# Shaping an antibody Fv against a DUF6455 protein

The target is a DUF6455 domain-containing protein from Tranquillimonas alkanivorans, possibly just one domain of it. The binding site is mostly helical and mixes acidic, basic and nonpolar side chains.

Target sequence: MLGMSRYDRHAMLVNRMADTAGVDLGEALQRGRITPDDLSDLVFSCVACRDADACPKWLDDHAGRTVPAPGFCRNKPWFEARRAEVVADAPRDHGEER

Starting Fv: VH: QVQLQESGPGLVAPSQSLSITCTVSGFSLTYFAINWVRQPPGKGLEWLGMIYENGSTYYNSALKSRLSISKDNSKSQVFLKMNSLHTDDTARYYCAREKRATFDYWGQGTTVTVSS VL: DIVLTQSPASLSASVGETVTITCRASGNIEEVLAWYQQKQGKSPQLLVYYASLLADGVPSRFSGSGSGTQYSLKINSLQPDDFGSYYCQHPEGNITTFGGGTKLEIK

Backbone model:
Amino acid sequence: MLGMSRYDRHAMLVNRMADTAGVDLGEALQRGRITPDDLSDLVFSCVACRDADACPKWLDDHAGRTVPAPGFCRNKPWFEARRAEVVADAPRDHGEER
Amino acid sequence: QVQLQESGPGLVAPSQSLSITCTVSGFSLTYFAINWVRQPPGKGLEWLGMIYENGSTYYNSALKSRLSISKDNSKSQVFLKMNSLHTDDTARYYCAREKRATFDYWGQGTTVTVSS
Amino acid sequence: DIVLTQSPASLSASVGETVTITCRASGNIEEVLAWYQQKQGKSPQLLVYYASLLADGVPSRFSGSGSGTQYSLKINSLQPDDFGSYYCQHPEGNITTFGGGTKLEIK
């Protein structure tokens, strides 16, 4: 079990950012769409983020909204890929990850 | 399964430009950042820069004016360009996959010698 | 910018000994530190991340520890294959830095 301070703070930020970006990590994990290792990857990427002060402020400003993750977020590309998968109602011929 | 392989020119004259290609397999560049690191003979590791999954680039501040990193996701290739070479740029050049803000897979490296 | 200072720069030891190398950060890095091993003529390999977590496949005789500005890598019961150079690394935001390295030589 990892320590409570930095890792736990960033785990909470990742959860808040996923919610704001329209990605339900809890459901994705429960449904087997992602693994616990995928969650650890997101948190450890976030732990290295230099914008730790800007991130909580941004999240507070956007509480209760669904908007794309901000440009400073190291996990933005991951969240955008998951949004594209959720929003896609039908297969696309181009632009989908293979 | 995960592999990275650097390909570069070997020998380059001073004042010329260096171009190195990192070809990856076993993972997609749309999900992983790539970092560039060099090592002069007998010396330590020096981080050069990186390219994120989304194409954003960041560089070692001491070298920023001479470096450019780009990629082609469809070809699974990442490119390093360094201008205005000096003999001090002689080194083994590596590309490495980033995971959890660390470098979990490295290429074998390619040696570049800058000499008249 | 964070500067990482490794000590000692070089170290000689015999097979079977236990050694400890250190990495000092110029500021508090809150355990965001990795260790790499580079055998002679080979690419670096990740050993430890987040100061103390072993990367996959790394033998348990390697261990990392530390907090704040002081970090250590301990190698118990040195094997012949453990000789080479060791580097610490700290990523901060969108950049990263390496320590200067520690060369571990067979006595």

Binder residues are prefixed H: or L: for the heavy or light chain, and unprefixed residues belong to the target. Numbering is sequential along each chain. All structures and outcomes here come from computation, not from an assay. Each variant is built on the current lead and compared with it.

## The CDR3 loops

Q: What does L:E92Y, in CDR-L3, do to the starting design?

A: Predicted binding is stronger, and this variant becomes the current lead. The glutamate's salt bridge with R50 gives way to tyrosine packing, probably because a flat ring suits arginine's broad side chain. The pose also shifts, bringing H:Y31 against R82 and letting H:N54 hydrogen-bond to E80, so the benefit may not be purely local.

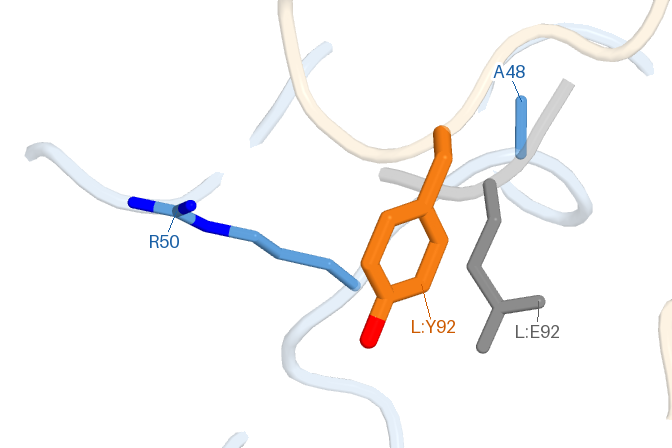
L:E92Y near A48 and R50, with the old side chain gray, the new one orange and target residues blue. Here and below, any dashes link polar atoms that lie close in one sampled model; only those that persist from model to model count as bonds in the text.

Q: How does H:R100F, in CDR-H3, fare?

A: It is far less likely to bind, by the model. The arginine forms salt bridges with D37 and D41 and rests against S40 and F44. Phenylalanine cannot pair with those acids, and the model finds no reliable placement for this variant, so its contacts are unknown.

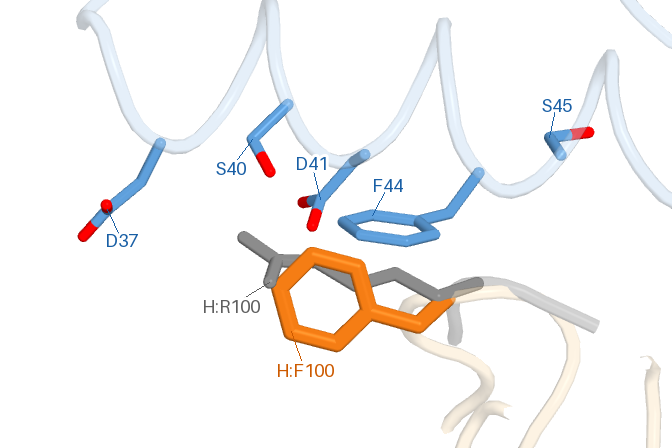
H:R100F with D37, D41 and F44.

Q: What about its neighbour, with H:K99H?

A: The modelled interface deteriorates. Lysine bridges to D37 and lies against D41. Histidine hydrogen-bonds to D41 but loses the salt bridge, and the pose moves. Being mostly uncharged, it probably complements this acidic patch less well.

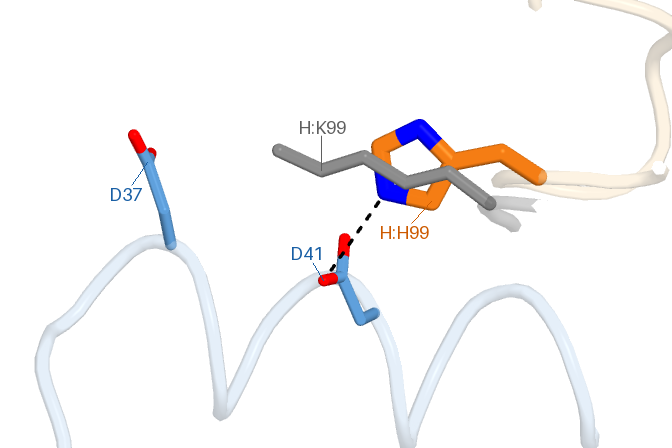
H:K99H beside D37 and D41.

Q: What follows from H:R100Q?

A: Predicted binding is much weaker. Glutamine hydrogen-bonds to S40 and D41 and still touches F44, but arginine's salt bridges are gone. Although H:K99 gains one to D41, neutral polar contacts seem a poor substitute for charge at H:100.

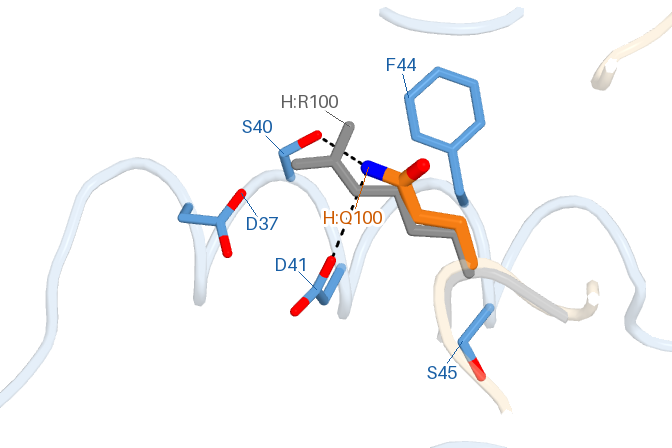
H:R100Q among D37, S40, D41 and F44.

## CDR-H2

Q: How does H:N54Y compare with the current lead?

A: This replacement is predicted to be deleterious. Both residues lie against P77, but only asparagine hydrogen-bonds to E80. Losing that bond may explain the result, though H:K99 and H:R100 also lose their salt bridges to D37.

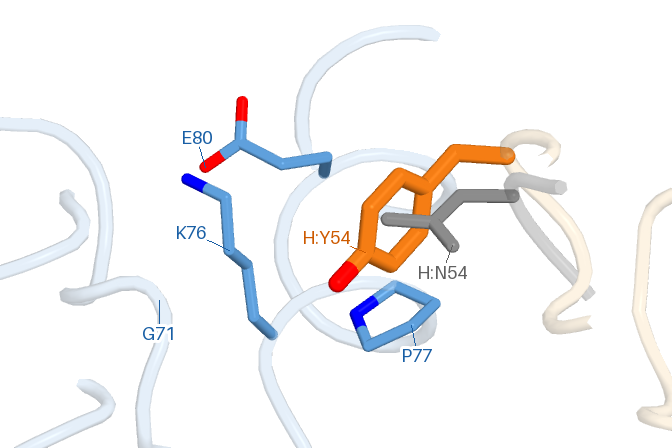
H:N54Y near P77 and E80.

Q: And H:Y52W, in the same loop?

A: The modelled interface improves, making this the current lead. Tryptophan sits against P77 as tyrosine does, and its larger face plausibly covers the proline ring better. The H:T30 backbone also gains a hydrogen bond to R82.

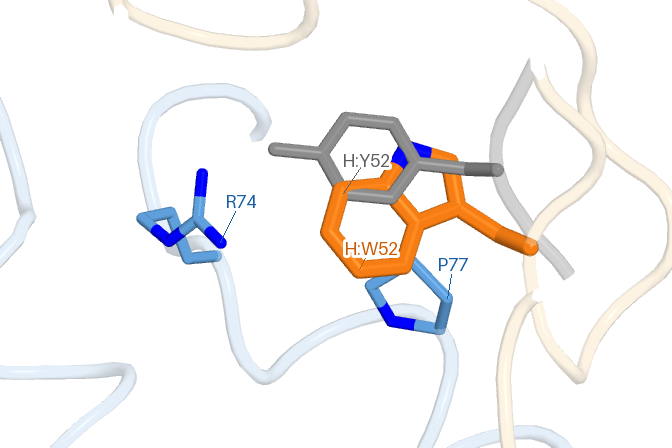
H:Y52W with R74 and P77.

## The light-chain loops

Q: What is the effect of L:E30H, in CDR-L1?

A: The variant is predicted to bind more weakly. A backbone hydrogen bond to R6 is exchanged for simple packing against it. Removing a negative charge beside this arginine may add to the cost.

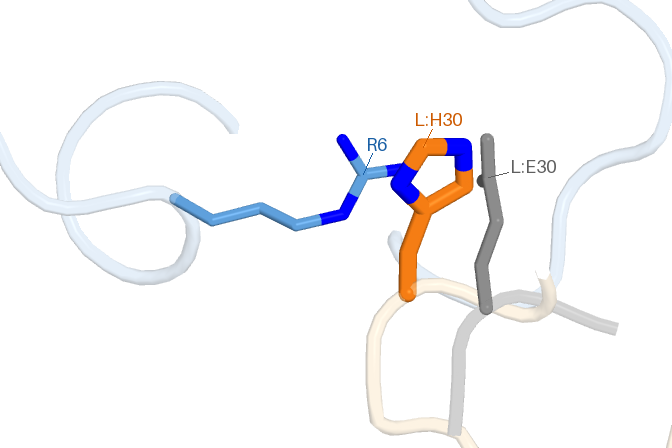
L:E30H beside R6.

Q: What happens with L:P91F, in CDR-L3?

A: The modelled interface deteriorates sharply. Proline only grazes A48 and R74. Phenylalanine presses against A48, but the pose shifts, and H:W52 loses P77 while H:T30 and H:Y31 lose R82. The ring may be too bulky, or proline may be needed to shape the loop.

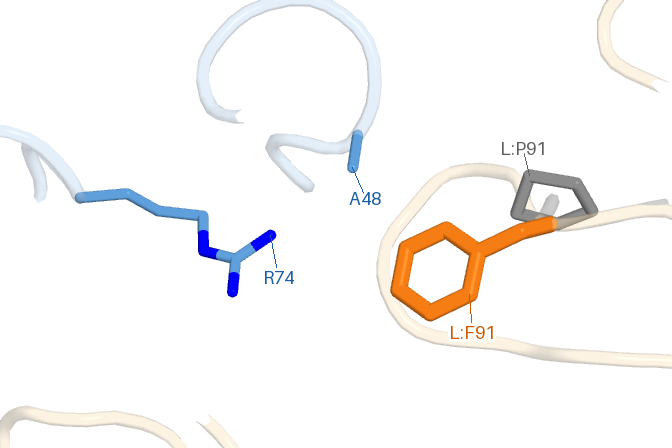
L:P91F near A48 and R74, with the old binder overlaid on the new pose.

Q: Where does L:Y92N leave the design?

A: Predicted binding is weaker. Tyrosine rests against R50, whereas asparagine makes only glancing contact with R50 and A48. The shorter side chain apparently offers too little surface.

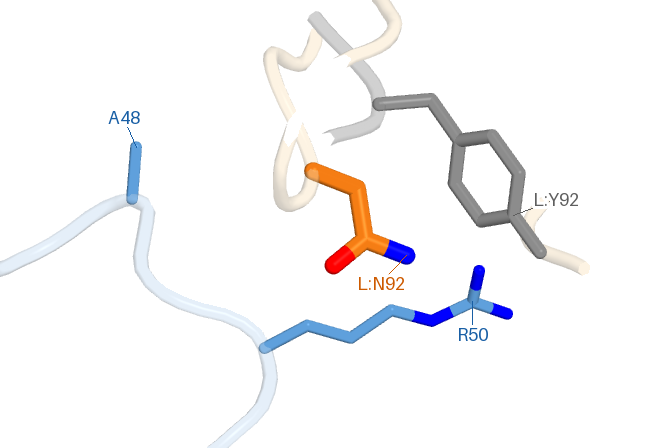
L:Y92N with A48 and R50.

Q: And L:Y92S at the same position?

A: It is predicted to be strongly deleterious. Serine both touches R50 and hydrogen-bonds to it, yet the pose shifts and heavy-chain contacts with W78 and R82 are lost. Together, the variants at L:92 suggest that a broad ring serves better than polar pairing alone.

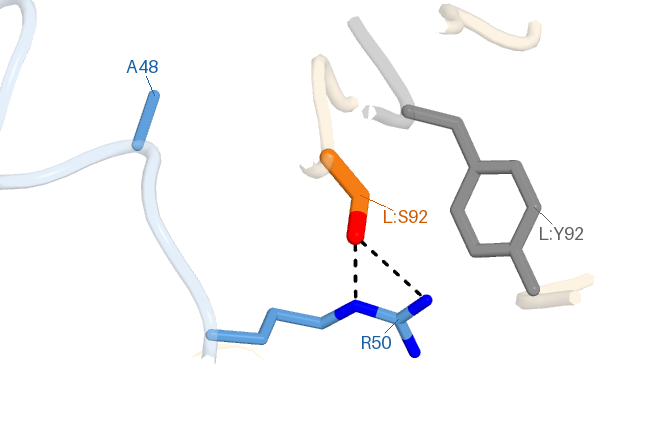
L:Y92S next to A48 and R50.

Q: What does the adjacent replacement L:G93N do?

A: It is predicted to be neutral, so glycine stays. Either residue hydrogen-bonds to R74 through its backbone, which probably explains why adding this side chain matters little.

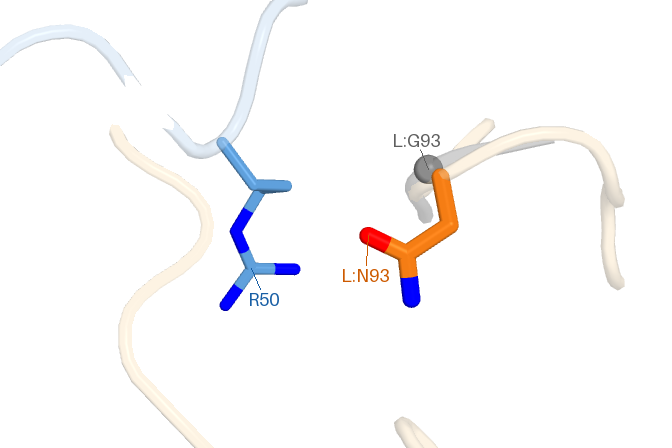
L:G93N near R50.

## CDR-H1 and CDR-H2

Q: How does H:N54S turn out?

A: The variant is less likely to bind, by the model. Serine keeps the contact with P77 but loses the hydrogen bond to E80, perhaps because it is too short to reach.

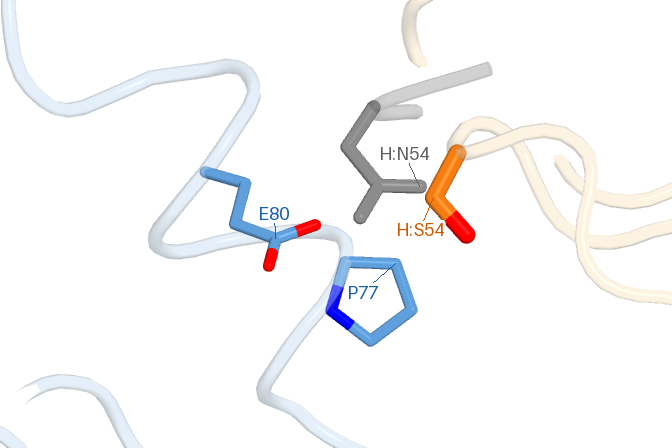
H:N54S with P77 and E80.

Q: How about H:N54W?

A: It is predicted to bind much more weakly. Tryptophan also meets P77 without bonding to E80, and the pose shifts at the expense of contacts with W78 and R82. Every replacement here loses the E80 bond, suggesting that asparagine's length and polarity both count.

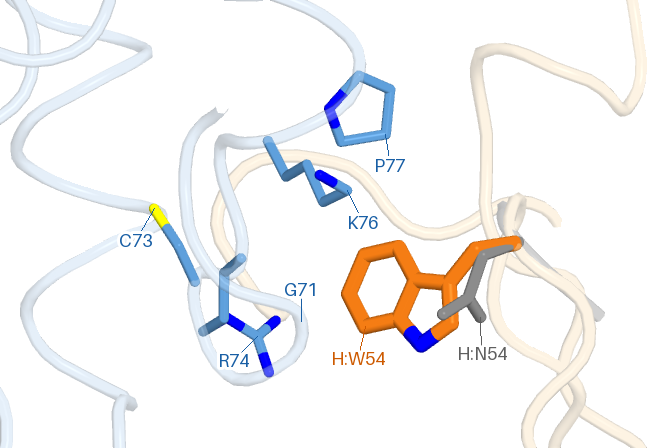
H:N54W near R74, K76 and P77, with the old binder overlaid on the new pose.

Q: What comes of H:F32K, in CDR-H1?

A: This replacement is predicted to be beneficial and joins the current lead. Phenylalanine leans on R98, the target's C-terminal residue. Lysine instead forms salt bridges with D38 and D41, so the gain likely comes from additional positive charge at the acidic patch.

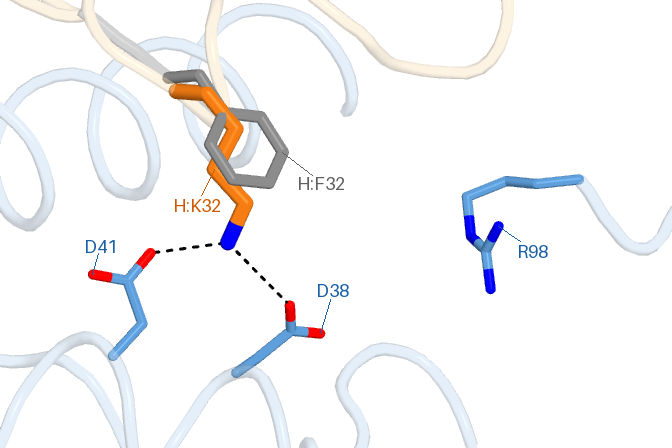
H:F32K with D38, D41 and R98.

## Around F44 and W78

Q: What is the result of L:Y50N, in CDR-L2?

A: Predicted binding is about the same, and tyrosine is retained. It hydrogen-bonds to R6 and lies against R6, F44 and V47, while asparagine keeps only F44. The contacts do not explain why this loss costs so little.

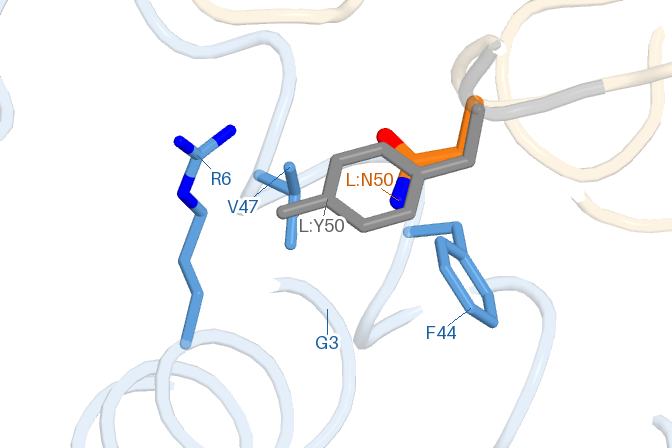
L:Y50N among R6, F44 and V47.

Q: How does the model judge H:E53Y, in CDR-H2?

A: The modelled interface deteriorates greatly. Glutamate rests against W78, and tyrosine extends that contact to P77 and A81. However, H:T30 loses its hydrogen bonds to R82 and H:Y31 loses its packing on W78. The ring may gain its contacts by crowding CDR-H1.

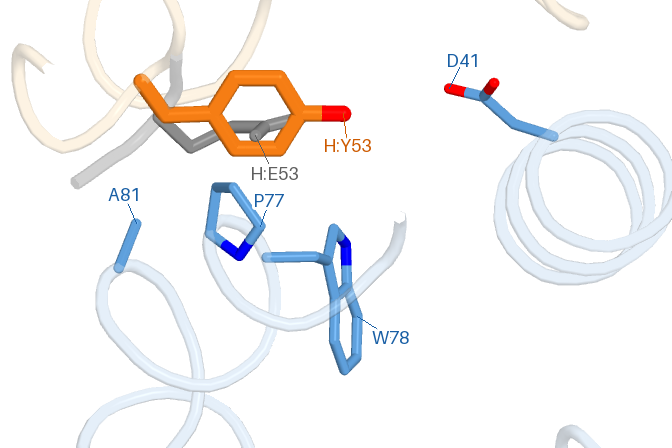
H:E53Y against P77, W78 and A81.

Q: What does H:R100K do in CDR-H3?

A: It is predicted to be neutral, and arginine stays. Lysine loses the D37 salt bridge and the S40 hydrogen bond, but keeps the packing on S40 and F44 and the backbone bond to D41. Set beside phenylalanine and glutamine, this suggests that positive charge matters more here than any particular salt bridge.

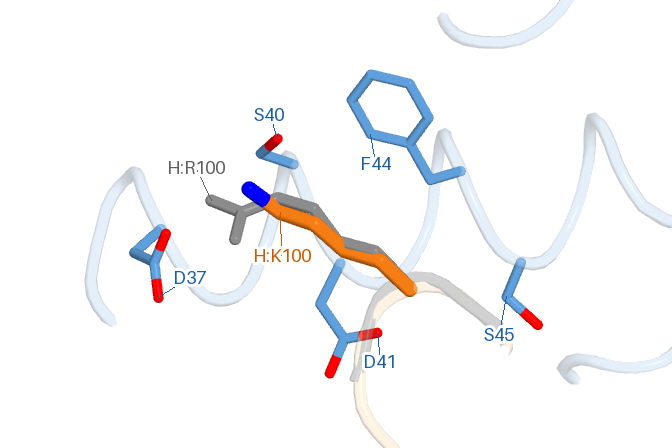
H:R100K among D37, S40, D41 and F44.

## What this target wants

The best design carries H:F32K/H:Y52W/L:E92Y. It is predicted to bind much more tightly than the starting Fv, and its interface is modelled with confidence.

Final Fv: VH: QVQLQESGPGLVAPSQSLSITCTVSGFSLTYKAINWVRQPPGKGLEWLGMIWENGSTYYNSALKSRLSISKDNSKSQVFLKMNSLHTDDTARYYCAREKRATFDYWGQGTTVTVSS VL: DIVLTQSPASLSASVGETVTITCRASGNIEEVLAWYQQKQGKSPQLLVYYASLLADGVPSRFSGSGSGTQYSLKINSLQPDDFGSYYCQHPYGNITTFGGGTKLEIK

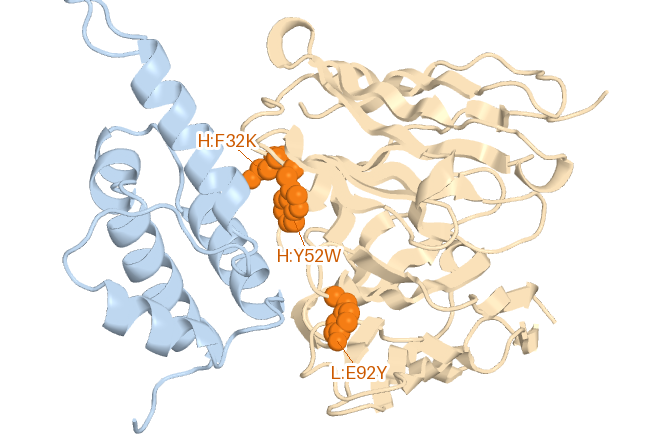
The final complex, with the target pale blue, the binder pale orange and the side chains that differ from the start as orange spheres.

The predictions favor positive charge facing D37, D38 and D41: lysine at H:32 and H:99, and arginine or lysine at H:100. They also favor broad aromatic faces, with tryptophan at H:52 against P77 and tyrosine at L:92 against R50. Asparagine is preferred at H:54, where it reaches E80, as is glutamate at L:30 beside R6. L:50 and L:93 each tolerate asparagine without a predicted gain.

The model argues against uncharged residues at H:99 and H:100, small polar ones at L:92, and the aromatic replacements tried at H:53, H:54 and L:91. Extra local packing tends not to pay when it disturbs the hold of H:T30 and H:Y31 on W78 and R82.